Changes to a nanobody against an HPr domain-containing protein

Target, an HPr domain-containing protein from Eubacteriales: MSKKELVVGTSLVERPIAMLVQTAGRYASELHLQMDNKNINLKSIMGVISIGNLVGHDVVISADGPDEEEALEAIVEFLS

Starting nanobody (VHH), numbered sequentially along the chain: QVQLQESGGGLVQAGGSLRLSCAASGSITSMLAAGWYRQAPGKEREQVAGISSSGRPKYADSVKGRFTISRDNDTVYLQMNSLKPEDTAVYYCAAAFRAEDGPDRRAAYWGQGTQVTVSS

A model of the two together, with the target as the first chain:
């Protein structure tokens, strides 16, 4: 499992939330976002919709699986 | 359809070496990324080493300088040197391959595990 803490950047303002889920779905590893007391499966459209506005929040992204490093890098880039 | 098989585990004295191998079969595409994981009794599974699709290795801090991951086509290796009793665990190979339902999708496969026991 690899993890990265970040502050969600403004690139998410102009990106459809469905593209985050689509990006997560490309990778074989499990992908989760932790914010406060929520833990969200990034491959679930319903889970991601439930987050609300992420911009400016501290989050922890976790990836677990054989491509976890590439998966983590892609999601962190997307949220930056 | 992809199957992974680990080999090379066993019993070794502290300070010894082992070389694990993980062979993939049943795939029509090349292995993308792979990793070695371990699970000791009562602990969570942890990644020990990974190798990205571009060939870049990564290691857990606990094994840096002692373990080396490598691959040759669809076979992944873990060279384990200077083994410690704390390295005792079941070691699992995992690998990503292209999924059959799309070129941009991947599927993960896991081996059944091989026991490594390091005696003091």
């Amino acid at each position: 499992m690899s993890k990265k803490e970040l502050v969600v950047g403004t690139s998410l303002v102009e990106r459809p939330i469905a593209m985050l889920v689509q990006t997560a779905g490309r990778y074989a590893s499990e992908l989760h976002l932790q914010m406060d007391n929520k833990n969200i499966n990034l491959k679930s459209i319903m889970g991601v919709i439930s987050i609300g506005n992420l911009v400016g929040h501290d989050v922890v992204i976790s990836a677990d699986g054989p491509d976890e490093e590439e998966a983590l890098e892609a999601i962190v880039e997307f949220l930056s | 359809q992809v199957q992974l098989q680990e080999s090379g585990g066993g019993l070794v004295q502290a300070g010894g070496s082992l070389r694990l191998s993980c062979a993939a079969s049943g795939s029509i595409t090349s292995m993308l990324a792979a990793g070695w994981y371990r699970q000791a009794p009562g602990k969570e599974r942890e990644q020990v080493a990974g190798i990205s699709s571009s060939g870049r290795p990564k290691y857990a801090d606990s094994v840096k300088g002692r373990f080396t991951i490598s691959r040759d086509n669809d076979t992944v290796y873990l060279q384990m040197n200077s083994l410690k009793p704390e390295d005792t665990a079941v070691y699992y190979c995992a690998a990503a391959f292209r999924a059959e339902d799309g070129p941009d999708r991947r599927a993960a496969y896991w081996g059944q595990g091989t026991q490594v026991t390091v005696s003091s």

Nothing here was measured: every structure and every effect on binding is a computed prediction.

Step 1. D104T/A108K was predicted to bind much worse than the starting design, which stayed the baseline. In CDR3, A108 had packed against target A28 and P66, while D104 only grazed target R26. The variant had no reliable pose, so its contacts were unknown. A long, charged lysine may fit poorly where a methyl group had met those nonpolar side chains, though the threonine could also have contributed.

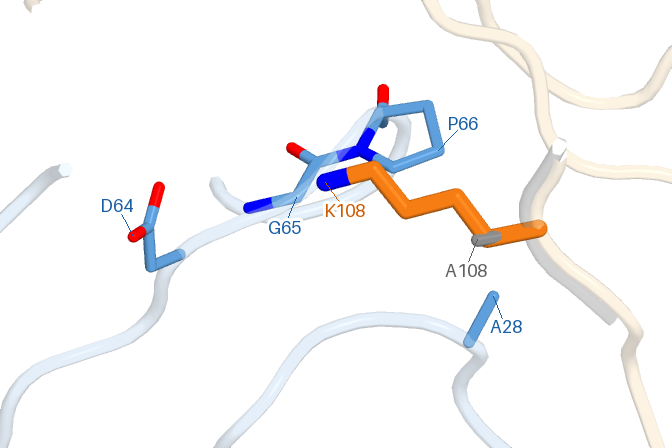
A108K on the baseline pose near target A28, D64, G65 and P66, with the old side chain gray, the new one orange and target residues blue. Throughout, dashed lines are the polar contacts of just the one model drawn; the text counts only contacts that most of the models share.

Step 2. With G50D/R106M, predicted binding was far weaker, and the nanobody could not be placed with confidence. R106 in CDR3 had made a backbone-to-backbone hydrogen bond with target R26, packed on Y27 and A28, and formed salt bridges with D67 and E70. Methionine offered those acids no polar partner. G50 in CDR2 had no lasting target contact, but aspartate there added negative charge to a binder facing an acidic patch.

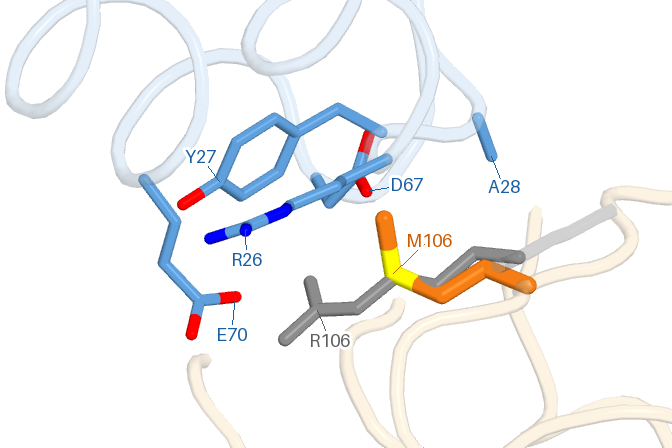
R106M laid onto the baseline pose, with target R26, Y27, A28, D67 and E70.

Step 3. S53G/K58L was expected to be a much weaker binder. Both changes were in CDR2, where S53 had hydrogen-bonded to target E70, and K58 had hydrogen-bonded to target S2 and rested against E69. No dependable pose emerged. Neither glycine nor leucine has a side chain that can donate a hydrogen bond, which plausibly explained the loss.

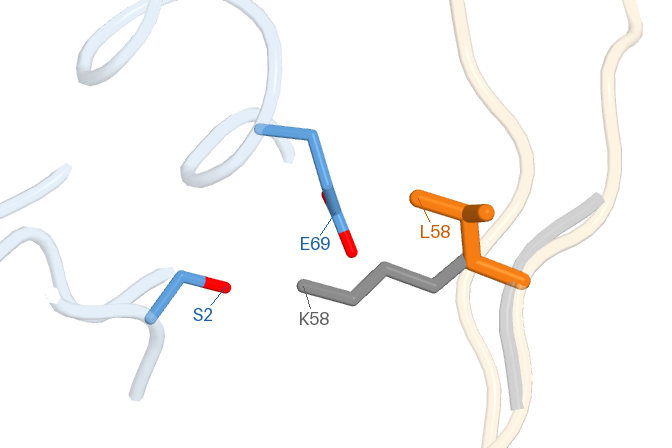
K58L on the baseline pose beside target S2 and E69.

Step 4. A33V/S52E made predicted binding much weaker and left the placement uncertain. A33 in CDR1 had packed on target D67, and S52 in CDR2 on target E70. Glutamate at 52 would have brought like charges together, and the branched valine may have crowded D67. Their separate effects could not be told apart.

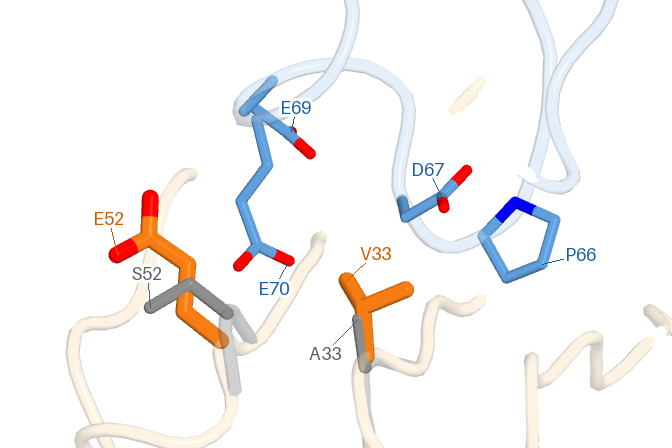
A33V and S52E laid onto the baseline pose, with target P66, D67, E69 and E70.

Step 5. A95D/D104R was predicted to bind far worse, with no trustworthy pose. These CDR3 positions had only brushed the target, A95 at P66 and D104 at R26, so the old contacts explained little. Position 95 usually points into a nanobody's core, where aspartate would be costly, and arginine at 104 might have repelled target R26.

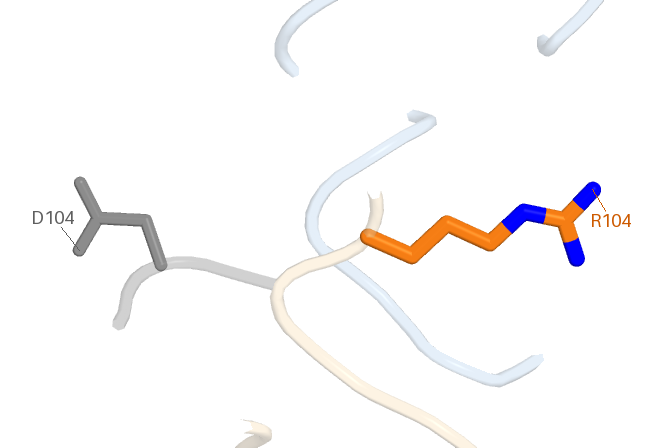
D104R on the baseline pose, with no target residue near enough to draw.

Step 6. Predicted binding was much weaker for A34H/R105L. A34 in CDR1 had lain at the edge of target P66, and R105 in CDR3 had lightly touched target G25 and R26. The variant's pose was unresolved, and such faint contacts did not account for the drop. A histidine ring may have been too large for the alanine's place in the fold.

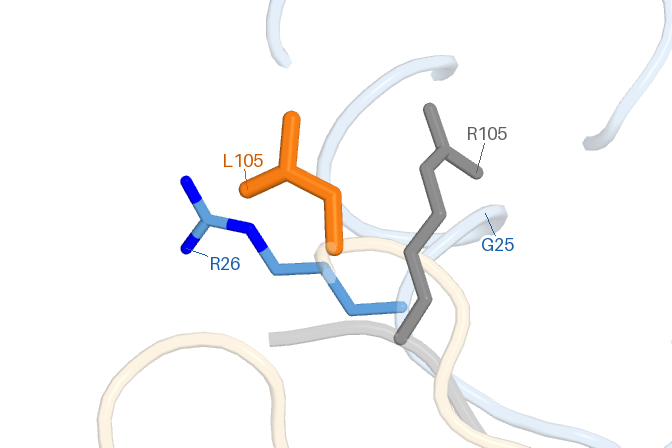
R105L with target G25 and R26.

Step 7. A33M/D104L was expected to be a far weaker binder and found no convincing position on the target. A second larger side chain had replaced the CDR1 alanine that packed on target D67, suggesting limited room there. However, leucine also removed the CDR3 aspartate near target R26, so neither change was isolated.

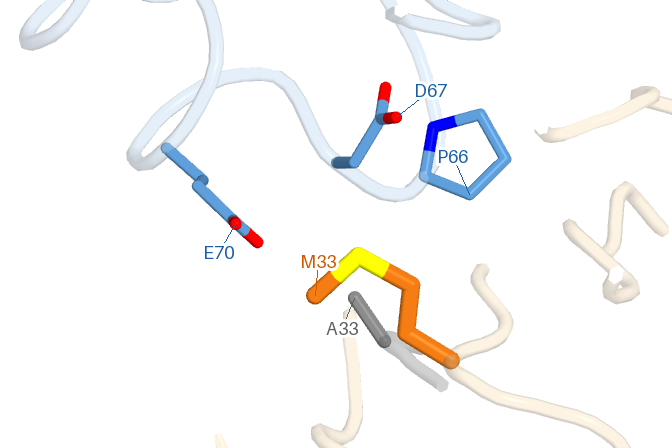
A33M with target P66, D67 and E70.

Step 8. For R106K/A108V, predicted binding was far weaker, and the pose was unreliable. Lysine kept the positive charge at 106 but lacked the flat guanidinium group of the arginine, which had lain along target Y27 and A28 and paired with D67 and E70. Valine added bulk where A108 had met target A28 and P66. Either the shape at 106 mattered, or 108 had little space, or both.

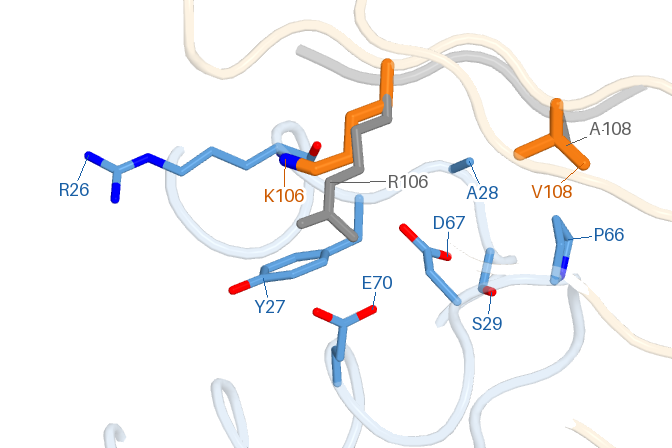
R106K and A108V on the baseline pose, with target R26, Y27, A28, S29, P66, D67 and E70.

Step 9. S53D/A96L was predicted to bind much worse, leaving the starting design as the baseline. There was no credible pose to inspect. Aspartate replaced the CDR2 hydroxyl that had bonded to target E70 with a charge likely to repel it. In CDR3, leucine probably overfilled the spot where A96 had packed on target P66 and D67.

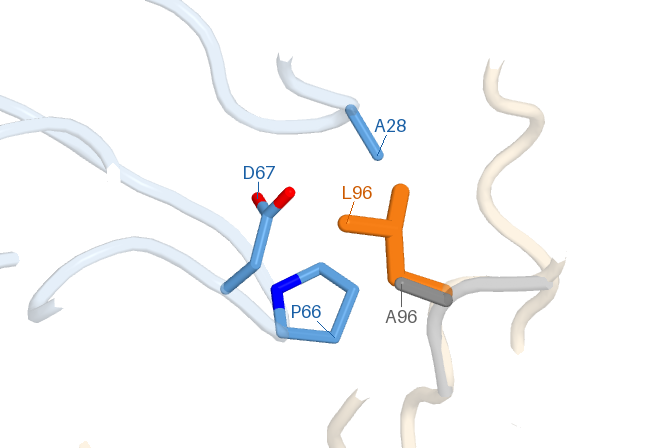
A96L laid onto the baseline pose near target A28, P66 and D67.

Step 10. T29S/R106H was predicted to bind better and became the baseline. H106 kept the backbone hydrogen bond with target R26 and the packing on Y27. It gave up the A28 contact and the salt bridges, instead packing on and hydrogen-bonding to target D67. Elsewhere, framework Q47 gained a hydrogen bond to the backbone of target M1, and the S53 backbone gained one to target E70. Binder S52 now packed on target E69, while binder K58 stopped doing so. Position 29 in CDR1 had no steady contact before or after, making histidine the likelier cause, though this was not tested alone. A flat, polar side chain appeared to suit 106 even without a salt bridge.

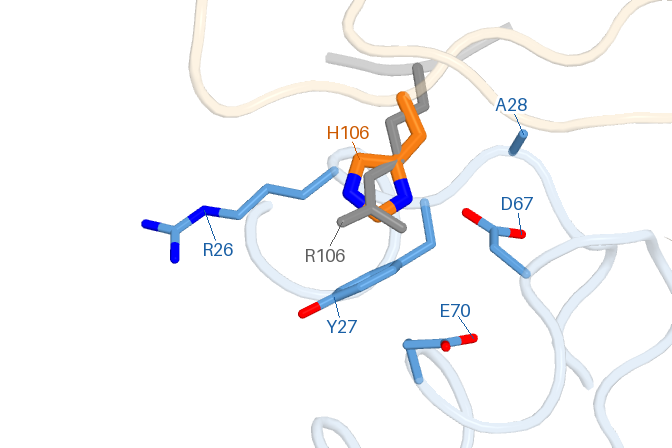
R106H with target R26, Y27, A28, D67 and E70.

Step 11. S52H/A107T gave much weaker predicted binding than the new baseline and was dropped. S52 had packed on target E69, whereas H52 packed on E70. Within CDR2, S53 lost its packing on target E70 and K58 lost a salt bridge with target E69. Position 107 in CDR3 only skimmed target A28 in both designs. The larger ring seemed to have displaced CDR2 from its fit against the glutamates.

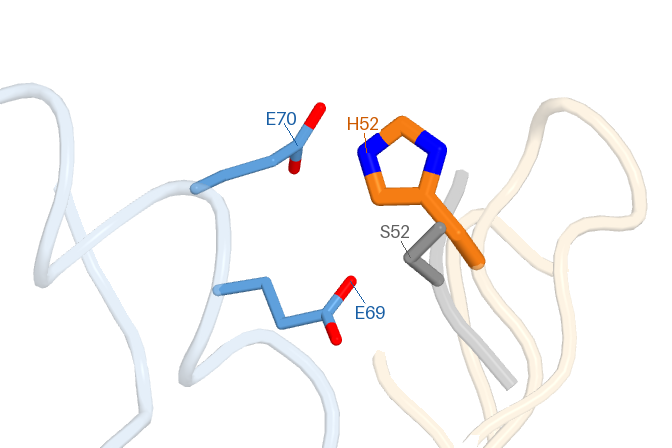
S52H beside target E69 and E70.

Step 12. A95P/D104V was expected to be a much weaker binder, and its placement was indeterminate. A95 had been marginally in contact with target P66, and D104 with target R26. Proline has no backbone NH and could have distorted the strand leading into CDR3. Every variant replacing D104 had fared badly, but each carried another change that might have been responsible.

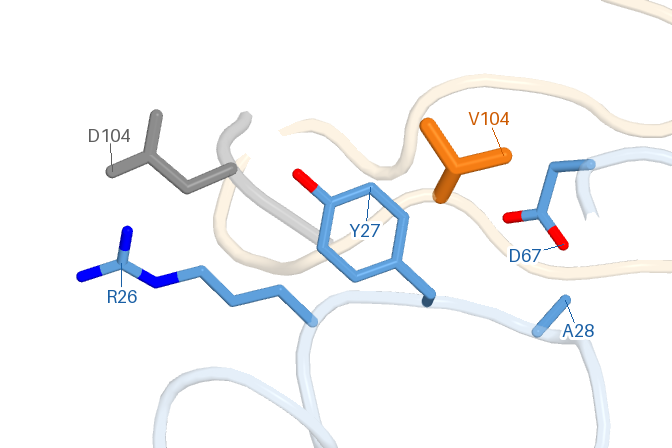
D104V on the baseline pose, with target R26, Y27, A28 and D67.

Step 13. Predicted binding was stronger with E100P/A107V, and both CDR3 changes were carried into the baseline. Position 100 had no persistent target contact as either residue, and V107 grazed target A28 just as alanine had. The contacts therefore did not explain the gain. Proline may have stiffened the loop, or losing a negative charge may have helped near an acidic surface. Valine's acceptance also made the similarly sized threonine a less likely culprit in step 11.

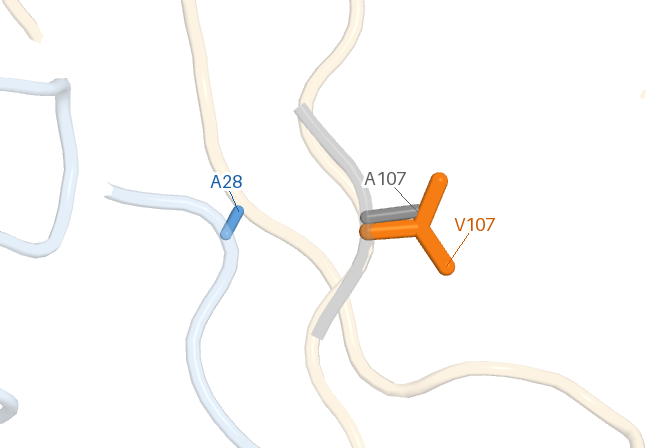
A107V next to target A28.

Step 14. A33H/A34V, both in CDR1, was predicted to bind far worse and was not kept. In this baseline A33 only brushed target P66, D67 and E70. H33 packed on P66 and D67 and hydrogen-bonded to E70, while V34 lost the alanine's faint touch on P66. Binder R105 gained packing on target R26. However, the binder lost contacts acquired in step 10: Q47 with the target M1 backbone, S52 with target E69, and the S53 backbone with target E70. The added bulk apparently bought local contacts at the expense of the wider fit.

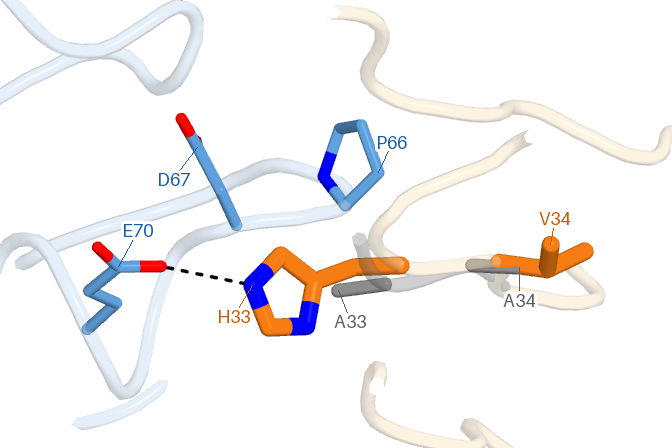
A33H and A34V with target P66, D67 and E70.

Step 15. With A96M/R105L, predicted binding was much weaker, and no pose could be trusted. In CDR3, A96 had packed on target P66 and D67, while R105 had made only glancing contact with target G25 and R26. Methionine, like leucine earlier, may have been too large at 96. R105L had also appeared in the much weaker variant of step 6, so it remained a possible cause.

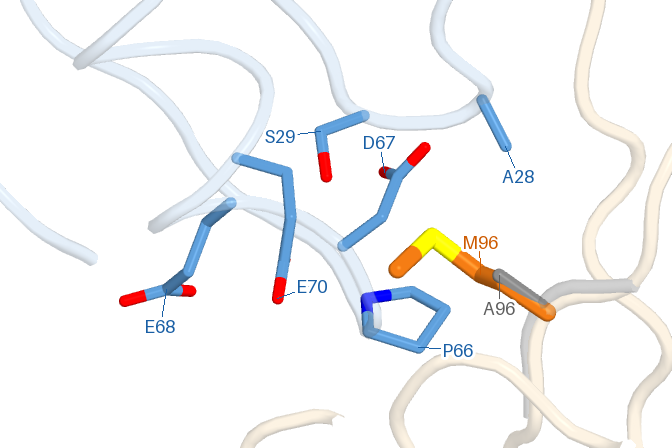
A96M laid onto the baseline pose, with target A28, S29, P66, D67, E68 and E70.

Step 16. G35A/G102N was expected to be a stronger binder and became the baseline. Position 35 in CDR1 stayed at the fringe of target P66, and position 102 in CDR3 still had no regular target contact. The gains lay elsewhere: framework Y37 formed a hydrogen bond with target D64, and binder R105 packed on target R26. Replacing flexible glycines may have steadied the binding surface, but neither change could be credited alone.

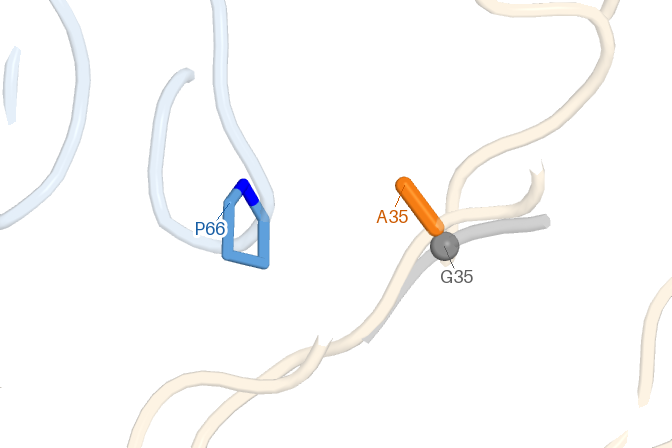
G35A near target P66.

The best design was this last baseline, T29S/G35A/E100P/G102N/R106H/A107V. It had a confidently modelled interface and was predicted to bind far better than the starting design.

Final sequence: QVQLQESGGGLVQAGGSLRLSCAASGSISSMLAAAWYRQAPGKEREQVAGISSSGRPKYADSVKGRFTISRDNDTVYLQMNSLKPEDTAVYYCAAAFRAPDNPDRHVAYWGQGTQVTVSS

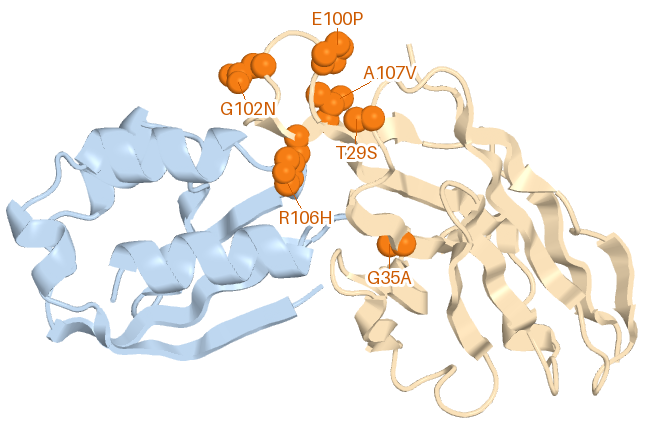
The whole final complex, with the target pale blue, the binder pale orange and side chains that differ from the start as orange spheres.

Against this target, the predictions favored small side chains around the P66–D67 loop. Binder A94, A96 and A108 all packed on P66, and A96 also on D67. Beside them, a flat, polar histidine at 106 packed on target Y27 and hydrogen-bonded to D67. Target R26 was held by backbone hydrogen bonding with binder H106 and D104 and by packing from binder R105.

The target's acidic stretch and N-terminus called for hydrogen-bond donors and positive charges. In the framework, Y37 bonded to target D64 and the G65 backbone, and Q47 to target E68 and the M1 backbone. In CDR2, the small serines at 52 and 53 fitted against target E69 and E70, with S53 hydrogen-bonding to E70. Binder R56 formed a salt bridge with target E69, and binder K58 formed one with target E68 while also bonding to S2 and the M1 backbone.

The predictions disfavored variants with added bulk at binder 33, 34, 52, 96 or 108, new acids at 50, 52 or 53, or loss of the donors at 53 and 58. They also favored leaving A95, D104 and R105 in place. Because changes always came in pairs, these preferences were inferences about individual positions. Apart from histidine at 106, the changes that accompanied stronger predicted binding lay at the edge of the interface or outside it.